Q: What is the target, and how does the starting design sit on it?

A: The target is a DUF1018 domain-containing protein from Weeksellaceae, possibly one domain of it. The binder is an antibody Fv. All structures, and every verdict on binding, come from computation rather than measurement.

Target: MKTKPQLIQQLMTIVSEKYSDRNARLADFGKILGYKVISTTNLTDIELTELIHCYTTGELPNPTIYAYFENENPQHRKVLSLAKQLGWRDVEKPTFASLHILGCWIKSYRCPVAGKTLKKMEPQEVSKVIFALEQMVIKKFKR

Starting design: VH: QVQLVQSGAEVKKPGSSVKVSCKASGYINPALGFHWVRQAPGQGLEWIGYINPWLDKLEYNQKFKDKATITADESTNTAYMELSSLRSEDTAVYYCARGLTELSYWGQGTLVTVSS VL: DIQMTQSPSTLSASVGDRVTITCSASSSVYFLHWYQQKPGKAPKLLIYTADKLASGVPARFSGSGSGTEFTLTISSLQPDDFATYYCHQFFRNPHTFGQGTKVEVK

The two are predicted to dock like this:
């Protein structure tokens, strides 16, 4: 079983000869993961594994599956509502939350629930996600 | 300058098999897998498959799944490809390459000629 | 299968010419690479991931494009550049090559 330091070492070994500087490397990590990456140490085990898989097989990750939700679940609807309040809106249908942006956030270190899609979270785990997103909304409107 | 060195040309009869080897002359990053690519006379390039022992990965082009068997020996840093049930249309140059998705190192090629 | 179609199949050019070769994929690809091959020799990597120059490749080579449309450009053709050029996607199994573009002396 690989620890996070082992995953980072494996990734850096894979990419060591591909990039001349840190910024070029992180920019490409961001293109693959679907959001701006500012540090390798902030990547989650899922994201590190997805990068290793991508560089070795060519398969890009699909973050939208992390944001799939049950429409009848009021906690899930709250998550989507908060995503919209954060401005995470679908480009083609702006009245809807972006499942891509929300999915990227759920996979990231900023999500308080590690390693689970929204549909697989227990109610108390979804409550943690809701609280984190509420704090982000509060912070956004104080600025 | 690090090179991939392949085993020599082979002339084979239909129905037989051949095993081609591929080894680096020096250090290559072990994360780089071993790929096999063929080129029939006067034709373009065709990817056969790859093995990456460091990541425990093995993939084949479905076209070659029943024709080619790719293996590697980590202790000698050598990859092998065996072609079975040879037919005349298997006549080609077979290249070994090493890389991730892009193939950075290439062997000199091994000509396999199948004729009666 | 993702089909890779190169254009033109053959191109006649003179030293000093600007050469442009295109590669069209039947569906979107991310890992698109360009190789040069001379007769009797193994292919050589020129450009990886659409626009990144491989180590030791002269700056007159460049790549561009994304999605389904990609271009290899040689800004000022040199005698060493008469060769066949292949694009290659490593995005979906089987990882297909284009049919090749032969660049030959005019």
């Amino acid at each position: 079983m690989k620890t996070k330091p082992q995953l980072i070492q494996q990734l850096m070994t894979i990419v060591s000869e591909k990039y001349s500087d840190r910024n070029a490397r992180l920019a490409d990590f961001g293109k693959i993961l679907g959001y701006k990456v500012i540090s390798t140490t902030n990547l989650t085990d899922i994201e590190l594994t997805e990068l290793i898989h991508c560089y070795t097989t060519g398969e890009l990750p699909n973050p939208t599956i992390y944001a799939y939700f049950e429409n009848e679940n009021p906690q899930h609807r709250k998550v989507l509502s908060l995503a919209k309040q954060l401005g995470w809106r679908d480009v083609e249908k702006p009245t809807f939350a972006s499942l891509h942006i929300l999915g990227c956030w759920i996979k990231s270190y900023r999500c308080p629930v590690a390693g689970k899609t929204l549909k697989k979270m227990e109610p108390q785990e979804v409550s943690k996600v809701i609280f984190a997103l509420e704090q982000m909304v509060i912070k956004k409107f104080k600025r | 300058q690090v090179q991939l060195v392949q085993s020599g040309a082979e002339v084979k009869k239909p129905g037989s098999s051949v095993k081609v080897s591929c080894k680096a002359s020096g250090y290559i990053n072990p994360a780089l897998g071993f790929h096999w690519v063929r080129q029939a006379p006067g034709q373009g390039l065709e990817w056969i498959g790859y093995i990456n022992p460091w990541l425990d990965k093995l993939e084949y082009n479905q076209k070659f799944k029943d024709k080619a068997t790719i293996t590697a020996d980590e202790s000698t840093n050598t990859a092998y490809m065996e072609l079975s049930s040879l037919r005349s249309e298997d006549t080609a140059v077979y290249y070994c390459a090493r890389g991730l998705t892009e193939l950075s190192y290439w062997g000199q090629g091994t000509l396999v000629t199948v004729s009666s | 299968d993702i089909q890779m179609t190169q254009s033109p199949s053959t191109l006649s050019a003179s030293v000093g010419d600007r050469v442009t070769i295109t590669c069209s994929a039947s569906s979107s690809v991310y890992f698109l690479h360009w190789y040069q091959q001379k007769p009797g020799k193994a292919p050589k990597l020129l450009i990886y991931t659409a626009d990144k120059l491989a180590s030791g490749v002269p700056a007159r080579f460049s790549g561009s494009g994304s999605g389904t449309e990609f271009t290899l450009t040689i800004s000022s053709l040199q005698p060493d550049d008469f060769a066949t050029y292949y694009c290659h996607q490593f995005f979906r199994n089987p990882h297909t090559f284009g049919q090749g573009t032969k660049v030959e002396v005019k």

Numbering is sequential along each chain. Binder residues are marked HC (heavy chain) or LC (light chain); unmarked residues are the target's.

HC Ala31, HC Trp54 and HC Leu100 gather around helical Ile14. HC Glu102 forms a salt bridge with Lys18, and LC Lys52 with Asp28. Light-chain aromatics cover Ile32 and the stretch from Cys54 to Leu60.

Q: What does LC Tyr30→Gly do?

A: It is predicted to bind far more weakly than the start. This CDR-L1 tyrosine rests against Ile32 and Leu60; with glycine, no reliable binding arrangement emerges. Removing the side chain probably strips that hydrophobic patch of its cover.

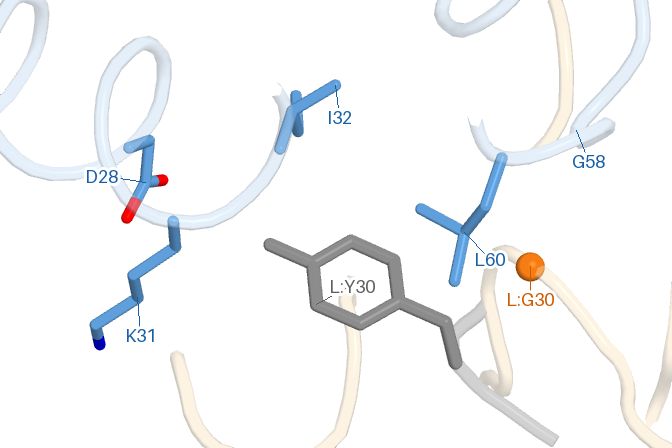
LC Tyr30→Gly, with the old side chain gray, the new residue orange, and target residues including Ile32 and Leu60 blue. Each close-up shows one of several predicted models, with close polar atoms joined by dashes; some don't hold up in repeat predictions, and the text doesn't count them.

Q: And HC Leu100→Asn, in CDR-H3?

A: This candidate scores far above the start and becomes the current lead. The leucine's contact with Ile14 gives way to a backbone hydrogen bond to Lys18, while HC Thr101 gains Tyr55 and HC Leu55 gains Ile52. A smaller, polar residue may let the loop settle better.

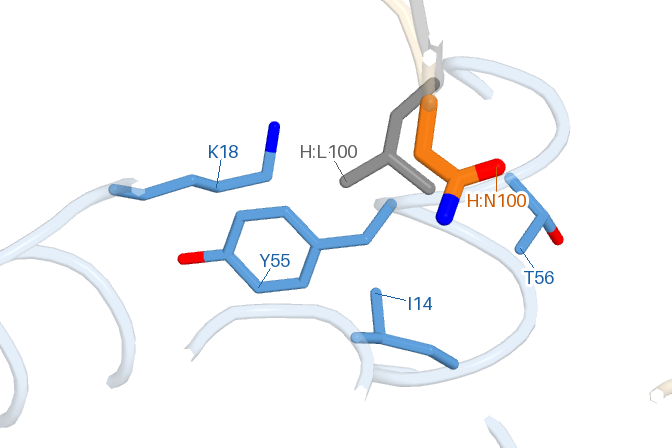
HC Leu100→Asn, with target Ile14, Lys18, Tyr55 and Thr56.

Q: How does neighboring HC Thr101→Phe fare?

A: It ranks far worse than the current lead. The ring keeps Tyr55 and adds Lys18, which HC Glu102 and HC Ser104 also gain contact with. But HC Asn29 loses Ser16, and HC Ala31 loses Thr13 and Ile14, suggesting that the bulk displaces CDR-H1.

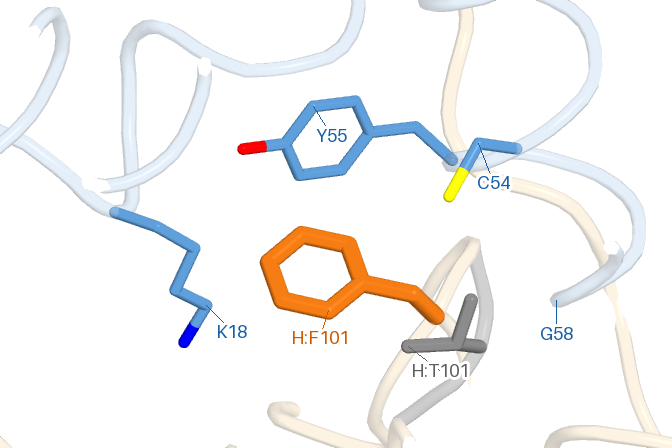
HC Thr101→Phe, with target Lys18, Cys54 and Tyr55.

Q: What about HC Ser104→Asp?

A: Predicted binding is much weaker than the current lead's. Neither residue at this CDR-H3 position touches the target consistently, so contacts offer no explanation. The added charge might disturb the loop.

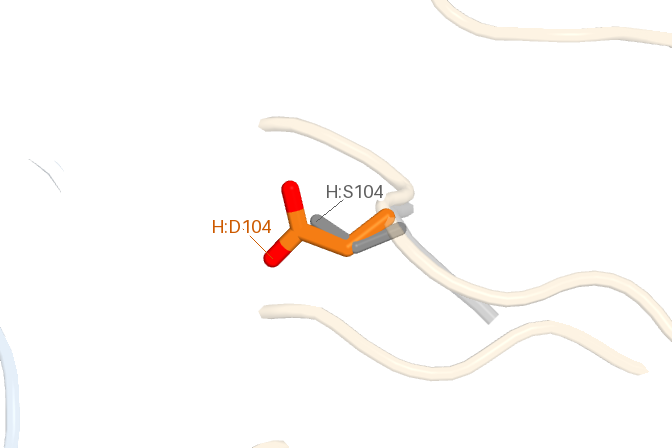
HC Ser104→Asp, with no target residue near enough to show.

Q: What happens with LC Phe91→Leu, in CDR-L3?

A: It scores below the current lead. Both side chains meet Leu60, and LC Tyr30 gains a hydrogen bond to Asp28. The broader aromatic ring may cover this target loop better.

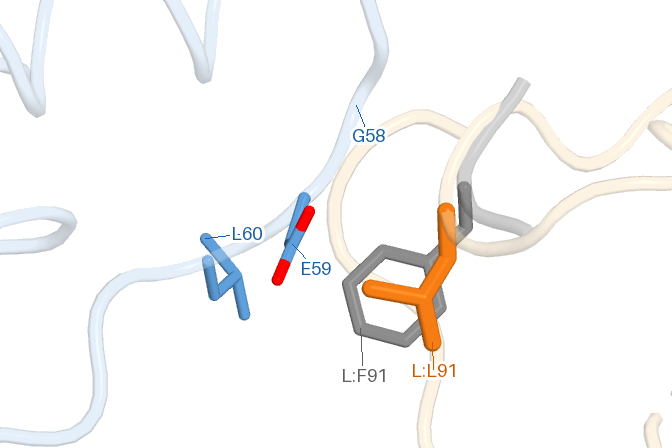
LC Phe91→Leu, with target Gly58, Glu59 and Leu60.

Q: And HC Asn29→Tyr, in CDR-H1?

A: The candidate falls far below the current lead. Asparagine hydrogen-bonds to Ser16 and the Thr13 backbone, whereas tyrosine only leans on Glu17. A short amide seems better suited to the polar groups at this helix end.

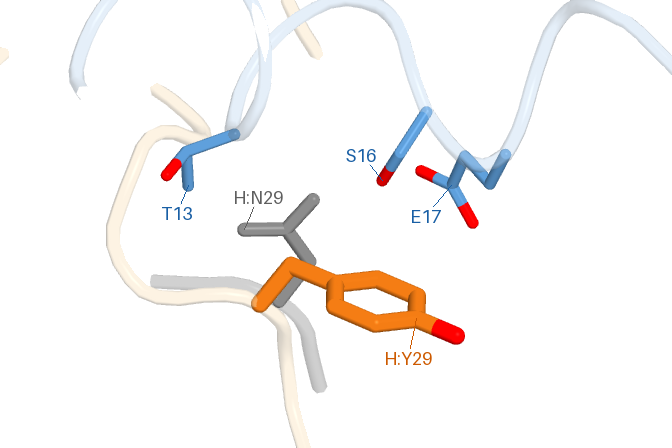
HC Asn29→Tyr, with target Thr13, Ser16 and Glu17.

Q: What does LC Lys52→Trp do in CDR-L2?

A: It is predicted to bind more weakly than the current lead. Tryptophan keeps the lysine's Tyr19 contact and reaches Ala24, but cannot form the Asp28 salt bridge, which is the likely cost. HC Leu55 also loses Ile52.

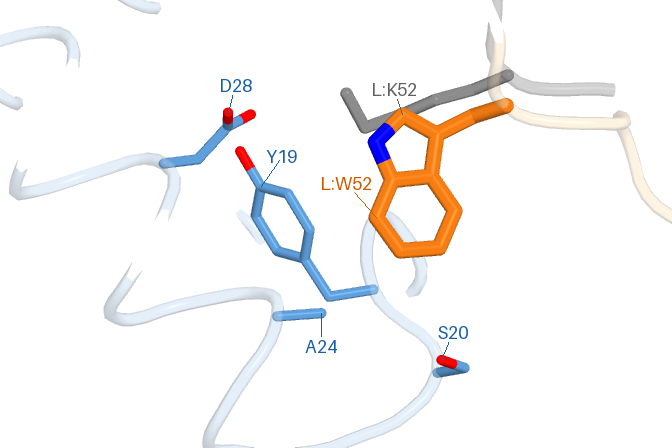
LC Lys52→Trp, with target Tyr19, Ala24 and Asp28.

Q: How about LC Pro94→Arg, in CDR-L3?

A: It ranks better and becomes the current lead, with HC Asn100 retained. Neither residue makes lasting target contact, so the effect is presumably indirect, perhaps through freeing the backbone from proline's ring. HC Lys57 replaces HC Tyr50 in hydrogen-bonding to the Thr56 backbone, and LC Phe90 gains Thr56. Meanwhile HC Leu55 loses Ile14 and Ile52, and LC Lys52 nears the like-charged Lys31.

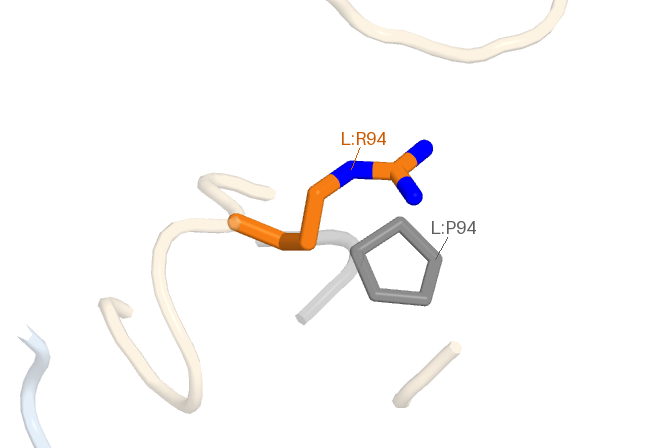
LC Pro94→Arg, with no target residue within drawing range.

Q: What comes of LC Tyr30→Leu?

A: It ranks worse than the current lead. Leucine keeps Ile32 and Leu60 but drops Lys31, which forms a salt bridge with LC Asp51; LC Phe91 loses Glu59. Together with glycine's larger loss, this suggests that hydrophobic bulk helps here and tyrosine's ring supplies it best.

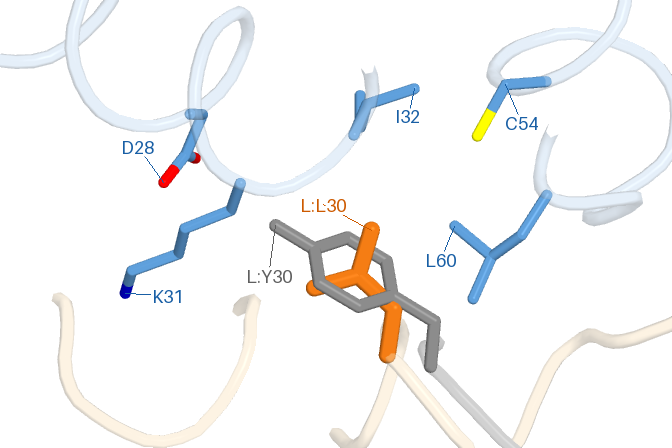
LC Tyr30→Leu, with target Lys31, Ile32 and Leu60.

Q: And HC Ala31→Leu?

A: Its predicted binding is far weaker than the current lead's. In CDR-H1, alanine fits against Thr13 and Ile14, while leucine keeps only Thr13. HC Trp54 loses Thr13 and HC Lys57 loses its Thr56 hydrogen bond, as though the larger side chain wedges the surfaces apart.

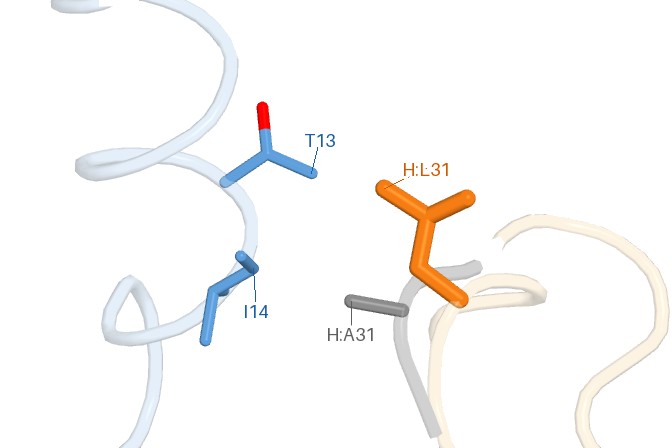
HC Ala31→Leu, with target Thr13 and Ile14.

Q: What about HC Leu55→Ala, in CDR-H2?

A: It scores about level with the current lead, which stays. Alanine only grazes Thr56, where leucine sits against it. HC Tyr50 takes back the Thr56 hydrogen bond from HC Lys57, HC Asn29 loses Ser16, and LC Tyr30 bonds to Asp28. The leucine's bulk appears dispensable.

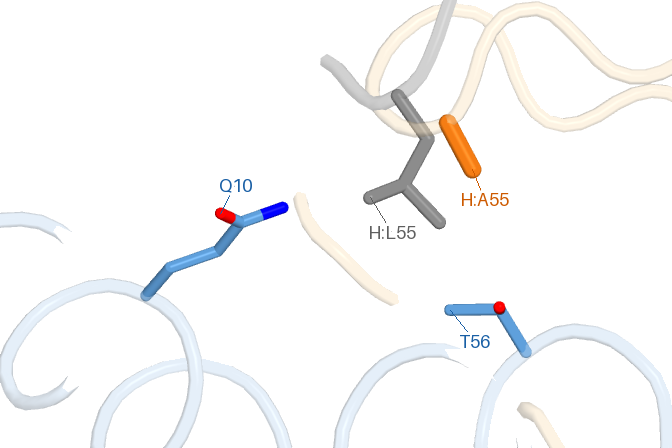
HC Leu55→Ala, with target Gln10 and Thr56.

Q: And HC Trp54→Tyr, beside it?

A: The ranking is essentially unchanged, so the current lead stands. Tyrosine keeps Gln10 and Thr13 but gives up Ile14, as does HC Ala31. HC Asn29 loses Ser16, while LC Tyr30 bonds to Asp28. Either aromatic seems adequate against this helix.

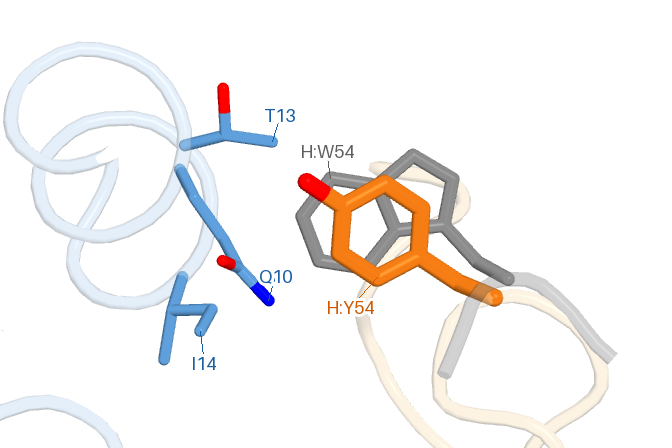
HC Trp54→Tyr, with target Gln10, Thr13 and Ile14.

Q: How does HC Thr101→Ile fare?

A: It scores far below the current lead. Isoleucine branches like threonine and still meets Tyr55, yet HC Asn29 loses Ser16 and HC Ala31 loses Ile14. The tyrosine substitution at HC 54 tolerates those same losses, so they are unlikely to be the whole explanation.

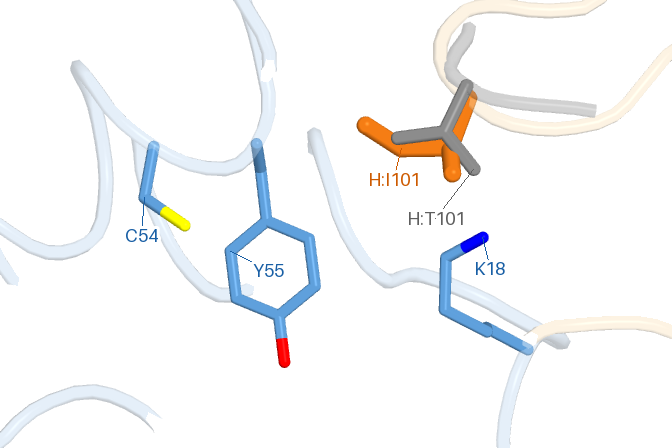
HC Thr101→Ile, with target Lys18, Cys54 and Tyr55.

Q: And HC Thr101→Leu?

A: It too ranks far worse than the current lead. Its Tyr55 contact persists, but LC Phe31 loses Tyr55, LC Asn93 loses Thr57, and HC Lys57 loses its Thr56 hydrogen bond. Every replacement here is larger than threonine and lacks its hydroxyl, so size, polarity or both may matter.

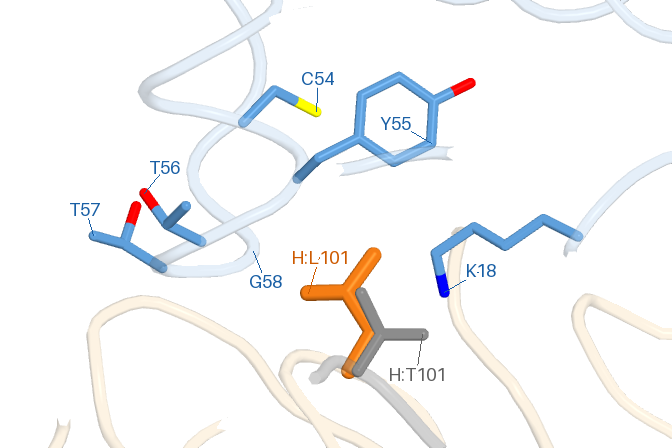
HC Thr101→Leu, with target Lys18 and Cys54 through Gly58.

Q: Which design comes out best?

A: The one carrying HC Leu100→Asn and LC Pro94→Arg. It is predicted to bind far more tightly than the start, with a confidently modelled interface.

Final design: VH: QVQLVQSGAEVKKPGSSVKVSCKASGYINPALGFHWVRQAPGQGLEWIGYINPWLDKLEYNQKFKDKATITADESTNTAYMELSSLRSEDTAVYYCARGNTELSYWGQGTLVTVSS VL: DIQMTQSPSTLSASVGDRVTITCSASSSVYFLHWYQQKPGKAPKLLIYTADKLASGVPARFSGSGSGTEFTLTISSLQPDDFATYYCHQFFRNRHTFGQGTKVEVK

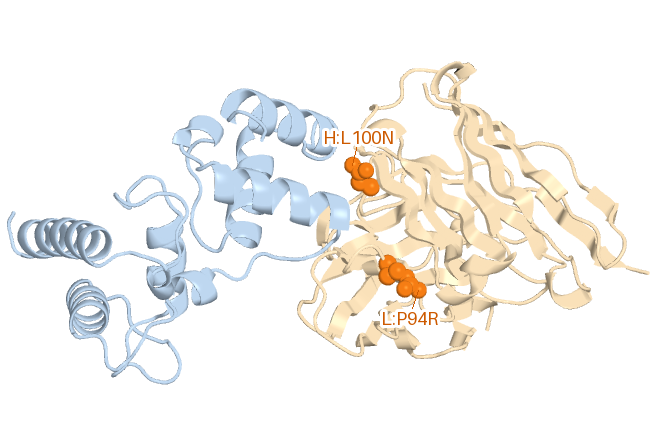
The final complex, target pale blue and binder pale orange, with side chains that differ from the start as orange spheres.

Q: What does this target want from a binder?

A: The predictions favor small side chains in the heavy-chain loops: asparagine at HC 29 for Thr13 and Ser16, alanine at HC 31 against Thr13 and Ile14, asparagine at HC 100, and threonine at HC 101 against Tyr55. On the light chain they favor aromatics at LC 30, over Ile32 and Leu60, and at LC 91, beside Glu59, with lysine at LC 52 for Asp28 and arginine over proline at LC 94.

The final model also pairs HC Glu102 with Lys18 and LC Arg92 with Glu59, and runs the CDR-L3 backbone along Thr57, though no substitution tests those residues. HC 54 tolerates tyrosine, and HC 55 alanine.

The predictions argue against larger hydrophobic residues at HC 29, 31 and 101, shrinking the aromatics at LC 30 and 91, giving up the charge at LC 52, and placing aspartate at HC 104.